The surface covered by this antibody Fv centres on a helix of the target, a DUF3077 domain-containing protein from Cupriavidus. The helix mixes charged and hydrophobic side chains, and the site extends onto a nearby strand and adjoining loops.

Target sequence: MTDIEHDDLFRRVGYYDFRAYTQRTSNGLNQGFVLVLHHMMLGTVQSVFRAGKPQAQSAIALAMALEKLQHLVAIAAEDDLPLGSGEQSI

Starting heavy and light chains: VH: QVQLVQSGAEVKKPGASVKVSCKASGYNIYNDYTNWMRQAPGQGLEWMGWINAEYRLAKYADKFQGRVTFTLDTSISTAYMELSRLRSDDTAVYYCARQDSDTMVIDYWGQGTLVTVSS VL: DVVMTQSPLSLPVTLGQPASISCRSSQSLLSSLGITTLHWYLQKPGQSPQLLIYKVSNRFSGVPDRFSGSGSGTDFTLKISRVEAEDVGVYYCMQITANLATFGQGTKLEIK

Here is the predicted structure of the unmutated complex.
């Protein structure tokens, strides 16, 4: 059983890594994201999920990203995430 | 203004299938989750699962796994729930509801569709 | 699985008086990220459910401030400070995760 690594912004479930983060938008707001990495023998497939709408406060945007991260982690604990839209990675 | 409008009441015989439609307006059905619930006469609410087009994924409650299928036609902003091998205890009002992908909250519900299963 | 238990199941209330509804979960709803996905819905007679309170204590748009939610862990409460005639109906608590949603049995609020 793979241990879940605990960082407020990071989770690992099996061969998946999840990281919540924010980026500044072109109009000066903050957009939350969740980066998902699926590690395989020959490489890593990545996907980025947007979390909520852009926010004036970066703390709010990050909180939305953390909630999205929790949701995706719960899915990954029971099913494969459909990363790479029909591509076979590795 | 978010709105979900469901198809009309249906009467079915045991062993048949039913397909309920749910037309969404005021939001992009592609990005949000569409949840399905049901409520048997005089009973409480029961969750059946959800579908999300952006994730290309559906989740079904264990009780319905293998009998229910959720689909979407995003070109007409419409979700569908099909329940097969109907039994009399499937008689219920079926609801669709939006789950906002930003807040993860089920916030707006359709008006409900009565499905009656009788021999 | 998570079981949601409401009390009381029937709640007759005099107009203008306060009302309180309890909801208990069989396990803690507090995630390791400090998020609690406990929500309250009202189903008025002949209508579909409508959202009242989300994530324990946040009033949904258009919900009067006489409604409030509180609680943590396994114990949650919905309060109505002054019951009005339009508050009649069945109140449900609900927990939700990506893989499961569970409703309480409902509390029928009536004016006596």
């Amino acid at each position: 059983m793979t241990d879940i690594e605990h960082d407020d912004l990071f989770r690992r479930v099996g061969y998946y890594d999840f990281r919540a983060y924010t980026q500044r938008t072109s109009n000066g707001l903050n957009q939350g994201f969740v980066l998902v990495l699926h590690h395989m023998m020959l490489g890593t497939v990545q996907s980025v999920f947007r979390a909520g709408k852009p926010q004036a406060q970066s703390a709010i945007a990050l909180a939305m990203a953390l909630e999205k991260l929790q949701h995706l982690v719960a899915i990954a604990a029971e099913d494969d995430l459909p990363l790479g839209s029909g591509e076979q990675s590795i | 203004q978010v709105q979900l409008v469901q198809s009309g009441a249906e009467v079915k015989k045991p062993g048949a299938s039913v397909k309920v439609s749910c037309k969404a307006s005021g939001y992009n059905i592609y990005n949000d989750y569409t949840n399905w619930m049901r409520q048997a006469p005089g009973q409480g609410l029961e969750w059946m699962g959800w579908i999300n087009a952006e994730y290309r994924l559906a989740k079904y409650a264990d009780k319905f796994q293998g009998r229910v299928t959720f689909t979407l036609d995003t070109s007409i902003s419409t979700a569908y729930m099909e329940l097969s091998r109907l039994r009399s205890d499937d008689t219920a009002v079926y609801y669709c509801a939006r789950q906002d992908s930003d807040t993860m909250v089920i916030d707006y519900w359709g008006q409900g569709t009565l499905v009656t299963v009788s021999s | 699985d998570v079981v949601m238990t409401q009390s009381p199941l029937s709640l007759p209330v005099t107009l203008g008086q306060p009302a309180s509804i309890s909801c208990r979960s069989s396990q803690s709803l507090l995630s390791s990220l400090g998020i609690t996905t406990l929500h309250w819905y009202l189903q008025k007679p002949g209508q579909s459910p409508q959202l009242l309170i989300y994530k324990v204590s946040n009033r949904f748009s258009g919900v009067p401030d006489r409604f409030s939610g509180s609680g943590s862990g396994t114990d949650f409460t919905l309060k109505i400070s002054r019951v009005e005639a339009e508050d009649v109906g069945v109140y449900y608590c609900m927990q939700i995760t990506a893989n499961l949603a569970t409703f309480g049995q409902g509390t029928k609020l009536e004016i006596k």

All structures and outcomes here are predictions from computation, and none has been checked at the bench. Numbering runs sequentially along each chain. Binder residues are marked heavy or light, and unmarked residues belong to the target. Each variant is made from, and compared with, the parent, meaning the best design so far.

## Light N99K

Q: Light N99, in CDR-L3, hydrogen-bonds to the backbone of A74 and to E78, which it also rests against. What's the binding verdict on light N99K?

A: Unfavorable: weaker predicted binding, so the parent stays. Lysine near a glutamate sounds attractive, but the variant yields no reliable structure. A likely cost is the short amide's hydrogen bonding, which a long lysine may not reproduce.

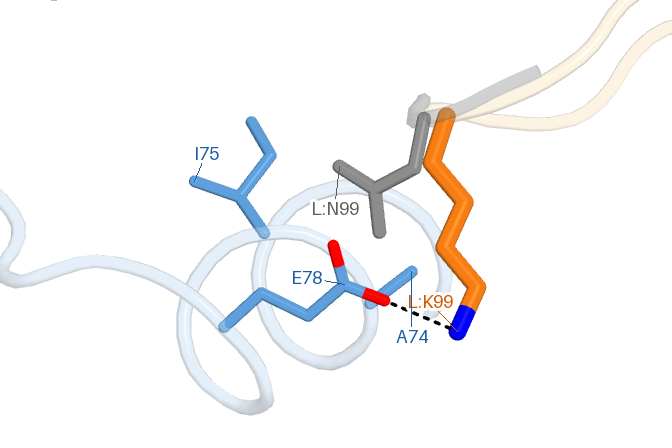
Light N99K, with the old side chain in gray, the new one in orange, and target A74, I75 and E78 in blue. Dashes in these pictures mark polar contacts in a single prediction; the text goes by what most predictions agree on, which may be fewer bonds.

## Heavy D102E

Q: Heavy D102, in CDR-H3, lies against G52, hydrogen-bonds to its backbone and forms a salt bridge with K53. Following heavy D102E, how does binding compare with the parent's?

A: It is predicted to be worse, and aspartate stays. The new contacts are uncertain. Since the charge is unchanged, the extra methylene may carry the carboxylate beyond its partners.

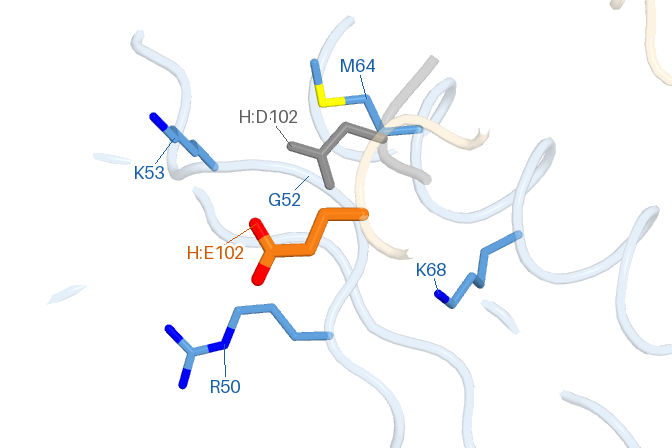
Heavy D102E beside target R50, G52 and K53.

## Heavy Y55F

Q: Heavy Y55, in CDR-H2, sits against the hydrophobic F49 and L72. If heavy Y55F removes its hydroxyl, would you call the result a stronger or weaker binder?

A: Neither; predicted binding is comparable, and the swap is not kept. Phenylalanine retains those contacts and adds P82, while light A98 picks up A74. The hydroxyl appears to contribute little.

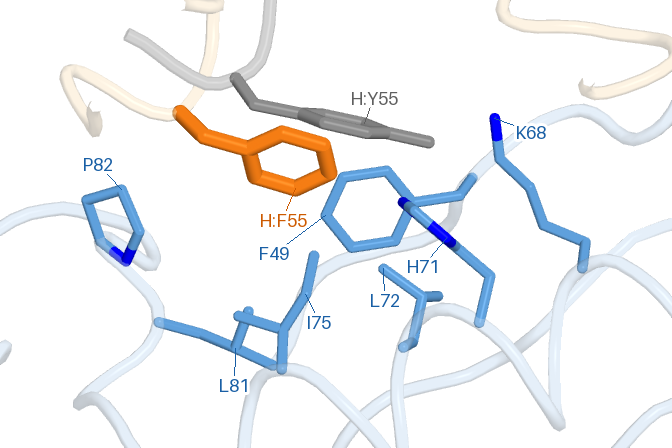
Heavy Y55F among target residues including F49, L72 and P82.

## Heavy S101K

Q: Heavy S101, in CDR-H3, makes a backbone hydrogen bond to K68. What's the verdict on heavy S101K?

A: Unfavorable: binding is computed to weaken, so serine remains. No dependable arrangement emerges. A backbone bond could in principle survive a side-chain swap, but added bulk and positive charge near K68 may displace the loop.

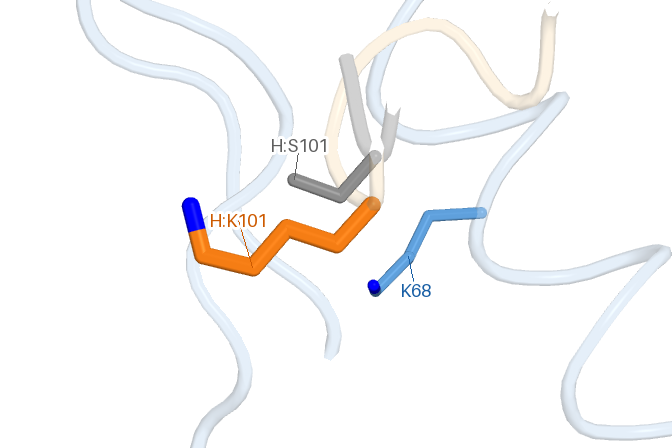
Heavy S101K next to target K68.

## Heavy D102P

Q: Heavy D102 still engages G52 and K53. Following heavy D102P, how does the binder compare with the parent?

A: It is expected to bind worse and is set aside. Its geometry is unresolved, but proline has no carboxylate to offer either partner and also restricts the backbone. Either could account for the loss.

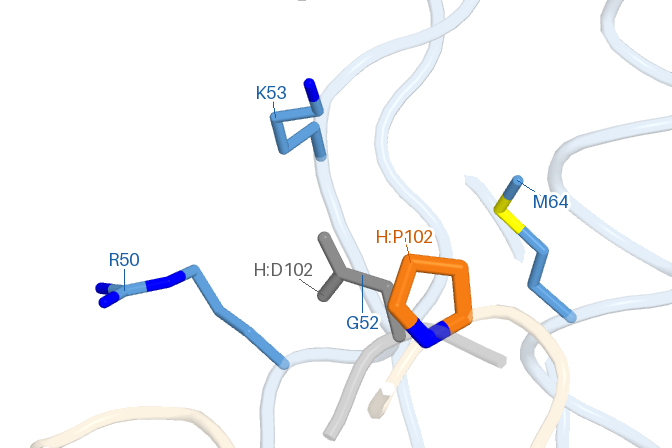
Heavy D102P with target R50, G52, K53 and M64.

## Light L100R

Q: Light L100, in CDR-L3, has no consistent contact with the target. Would light L100R give a stronger or weaker binder?

A: Stronger, by prediction, and this variant becomes the parent. Arginine forms a salt bridge with E78, and heavy M104 gains contact with K68. The long, positive side chain probably helps by reaching an acid that leucine cannot pair with.

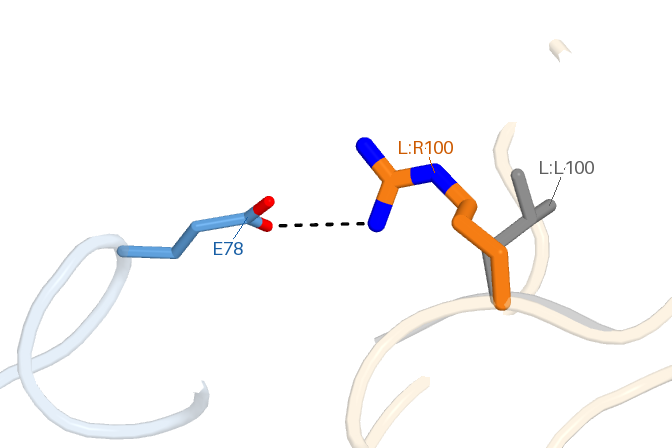
Light L100R and target E78.

## Heavy W50V

Q: Heavy W50, in CDR-H2, leans on I75 of the target helix. What's the binding verdict on heavy W50V?

A: Very unfavorable: much weaker predicted binding, so tryptophan stays. The variant cannot be placed with confidence. Valine is also hydrophobic, but is probably too small to cover I75 or support the surrounding loops as the broad indole ring can.

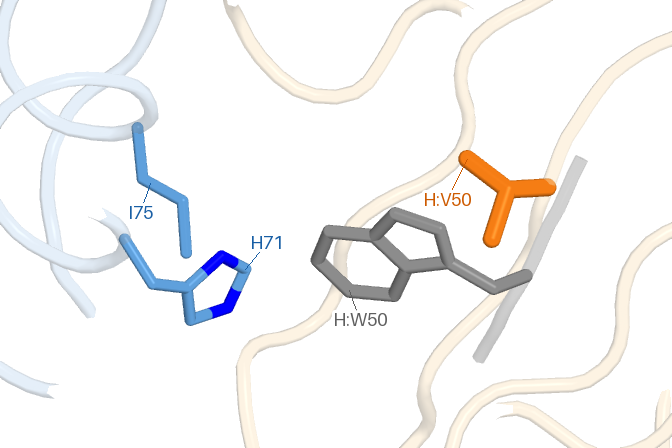
Heavy W50V near target H71 and I75.

## Heavy D102L

Q: In the current parent, heavy D102 touches G52 and pairs with the charge of K53. After heavy D102L, how does binding compare?

A: It is modelled as worse, and the swap is dropped. Leucine touches G52 and K53, but the salt bridge disappears and heavy M104 loses K68. Together with glutamate and proline, this suggests that the position prefers a side chain both short and acidic.

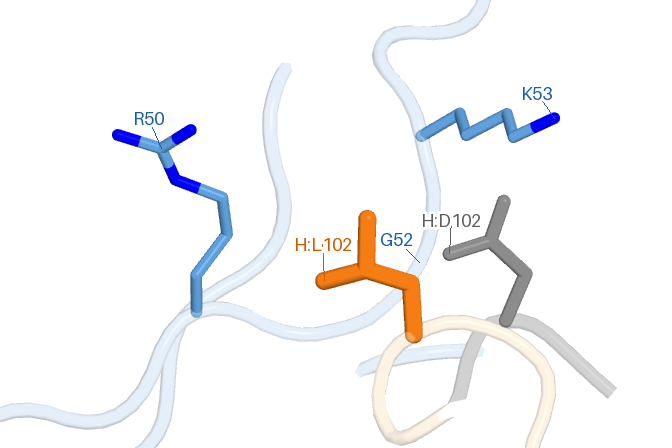
Heavy D102L alongside target R50, G52 and K53.

## Heavy A53Y

Q: Heavy A53, in CDR-H2, makes no lasting target contact. With heavy A53Y, would you expect a stronger or weaker binder?

A: Neither; computed binding is about the same, and the parent stands. Tyrosine finds no steady partner either, so its extra surface apparently goes unused.

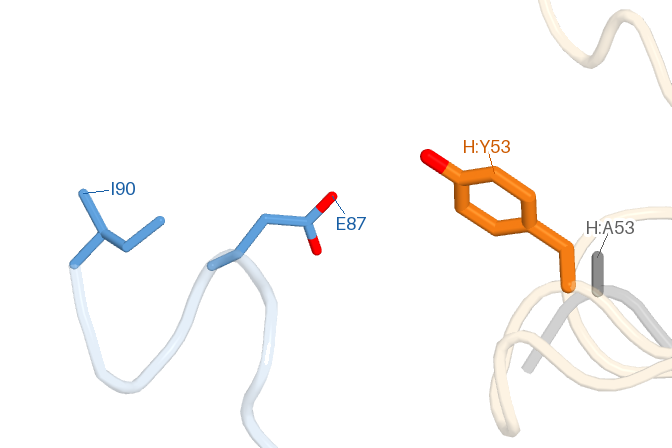
Heavy A53Y with target E87 and I90.

## Light T37Y

Q: Light T37, in CDR-L1, has no regular partner on the target. What's the verdict on light T37Y?

A: Favorable: stronger predicted binding, and the swap joins light L100R in the parent. Tyrosine lies against E67 and hydrogen-bonds to it, although light A98 loses contact with I75. The ring plausibly spans a gap that threonine cannot, delivering a hydroxyl to the acid.

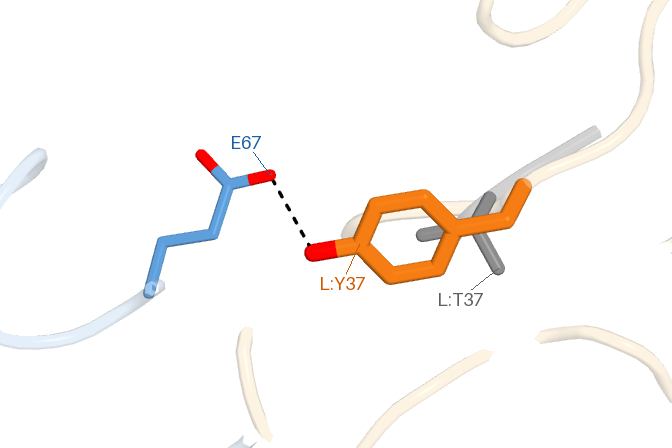
Light T37Y beside target E67.

## Heavy Y55L

Q: Heavy Y55 now touches F49, K68, L72 and I75. Following heavy Y55L, how does the binder compare with the parent?

A: It is predicted to bind better, and the swap is carried forward. Leucine keeps only F49 and L72, while light A98 regains I75. Given the neutral result for phenylalanine in an earlier parent, this patch seems to need hydrophobic contact without needing a ring. A smaller side chain may let the helix settle more comfortably.

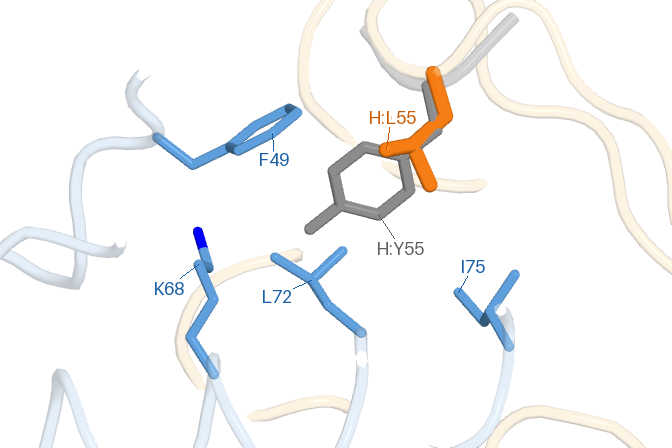
Heavy Y55L among target F49, K68, L72 and I75.

## Light K55L

Q: Light K55, in CDR-L2, forms a salt bridge with E67. What's the binding verdict on light K55L?

A: Strongly unfavorable: predicted binding falls sharply, and lysine is retained. There is no trustworthy structure to inspect, but leucine would presumably leave E67 at the interface without its countercharge.

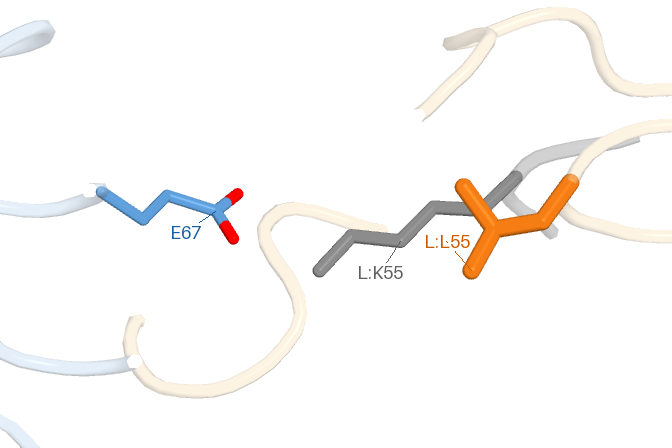
Light K55L next to target E67.

## Heavy N31E

Q: Heavy N31, in CDR-H1, lacks any persistent target contact. Would you call heavy N31E a stronger or weaker binder?

A: Neither; it is comparable in prediction and is not adopted. Glutamate does form a salt bridge with R50. Such a pair at the edge of a site may gain little over the interactions each charge already has with water.

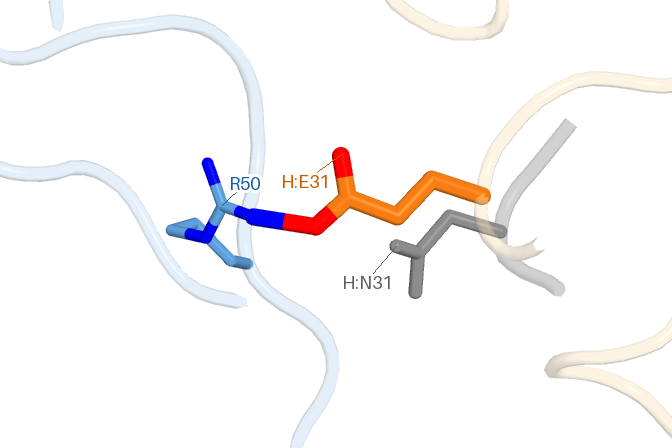
Heavy N31E and target R50.

## Light S32Y

Q: Light S32, in CDR-L1, only grazes Q70. Following light S32Y, how does binding compare with the parent's?

A: The two are expected to bind comparably, so serine stays. Tyrosine rests on Q70 and hydrogen-bonds to D8. These added contacts do not explain why the outcome is unchanged.

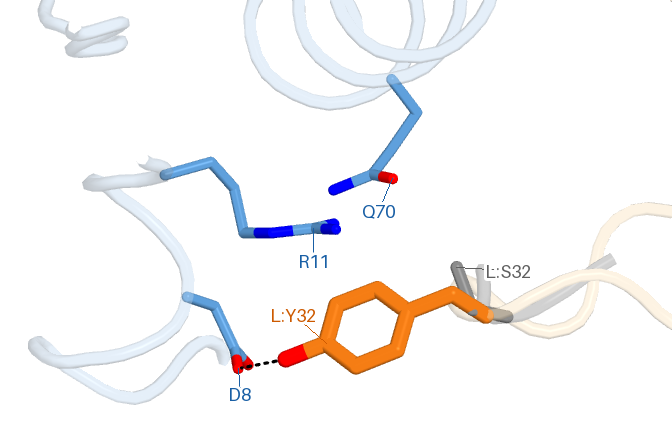
Light S32Y with target D8, R11 and Q70.

## Light L33N

Q: Light L33, also in CDR-L1, lies across L66, E67 and Q70. Does light L33N make a stronger or weaker binder?

A: Far weaker, by prediction, and leucine is kept. Asparagine holds on to Q70 alone. It is similar in size but polar, so the likely loss is hydrophobic contact with L66 and the carbon stem of E67.

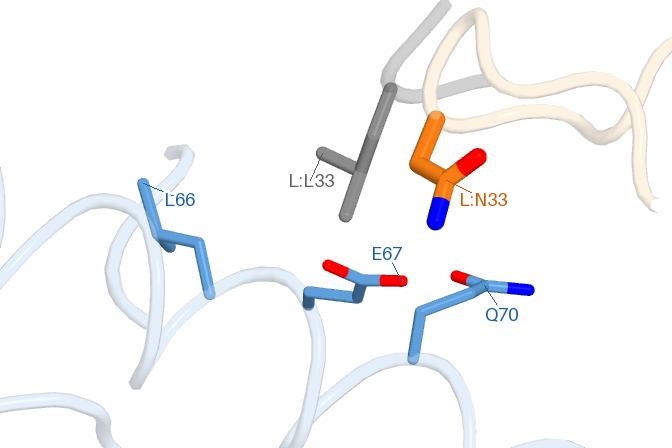
Light L33N beside target L66, E67 and Q70.

## Light A98L

Q: Light A98, in CDR-L3, sits against H71 and I75. What's the verdict on light A98L?

A: Very unfavorable: much weaker modelled binding, so alanine remains. Leucine merely brushes A74 and E78. Heavy Y33 loses its hydrogen bond to H71, heavy M104 loses K68, and light N99 shifts its packing from E78 to I75. Light Y37 gains contact and a hydrogen bond with H71. Such widespread rearrangement suggests that leucine is too large for the space and pushes the helix out of position.

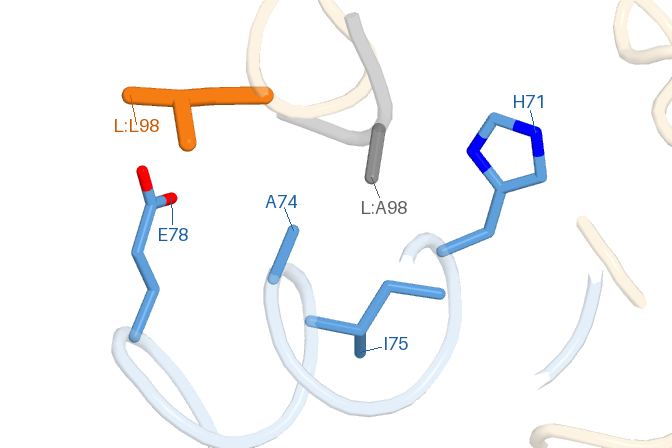
Light A98L among target H71, A74, I75 and E78.

## Light S31D

Q: Light S31, in CDR-L1, hydrogen-bonds to Q70 in the starting design but has no stable contact in this parent. Following light S31D, how does binding compare?

A: It is predicted to be comparable, and the parent is unchanged. Aspartate touches and hydrogen-bonds to Q70, and light S32 also bonds to Q70. The cost of stripping water from the carboxylate may cancel the gain.

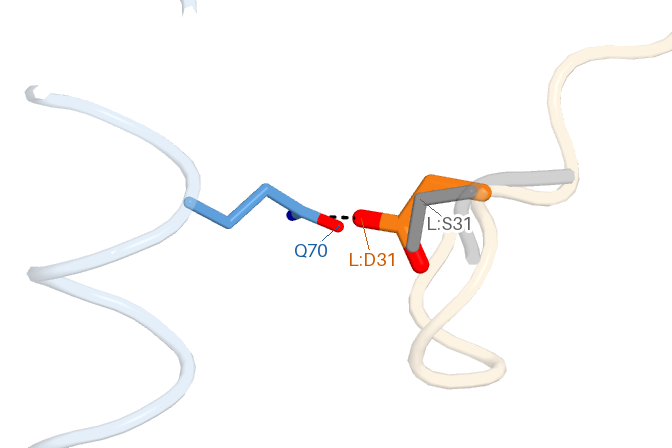
Light S31D near target Q70.

## The resulting design

The best design carries light L100R, light T37Y and heavy Y55L. It is predicted to bind far better than the start, with moderate confidence in its modelled interface.

Final heavy and light chains: VH: QVQLVQSGAEVKKPGASVKVSCKASGYNIYNDYTNWMRQAPGQGLEWMGWINAELRLAKYADKFQGRVTFTLDTSISTAYMELSRLRSDDTAVYYCARQDSDTMVIDYWGQGTLVTVSS VL: DVVMTQSPLSLPVTLGQPASISCRSSQSLLSSLGITYLHWYLQKPGQSPQLLIYKVSNRFSGVPDRFSGSGSGTDFTLKISRVEAEDVGVYYCMQITANRATFGQGTKLEIK

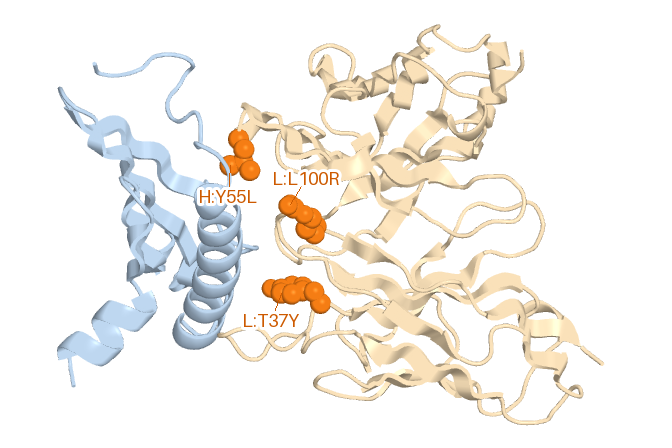
The whole final complex, with the target in pale blue, the binder in pale orange and side chains that differ from the start as orange spheres.

## What does this target want from a binder?

The predictions favor positive charges and hydrogen-bond donors facing the acids along the helix. Light K55 and light Y37 serve E67. Light R100 and heavy K59 pair with E78, the latter also with D79, while the amide of light N99 bonds to the backbone of A74.

They also favor hydrophobic side chains sized to each spot: a large ring at heavy W50 against I75, leucine at heavy L55 against F49 and L72, leucine at light L33 across L66, E67 and Q70, and a tiny side chain at light A98. Heavy Y33 and heavy M104 contact H71, though no variant tests them. In CDR-H3, small heavy S101 and short, acidic heavy D102 fare better than the replacements tried, although the final model shows that aspartate engaging G52 without its earlier bridge to K53.

The largest predicted losses come from shrinking heavy W50, enlarging light A98, making light L33 polar and removing the charge of light K55. Lysine at light N99 or heavy S101 is also best avoided. Extra peripheral contacts with R50, D8 or Q70 bring no clear benefit, so the predictions favor attending first to charge pairing and close fit along the helix.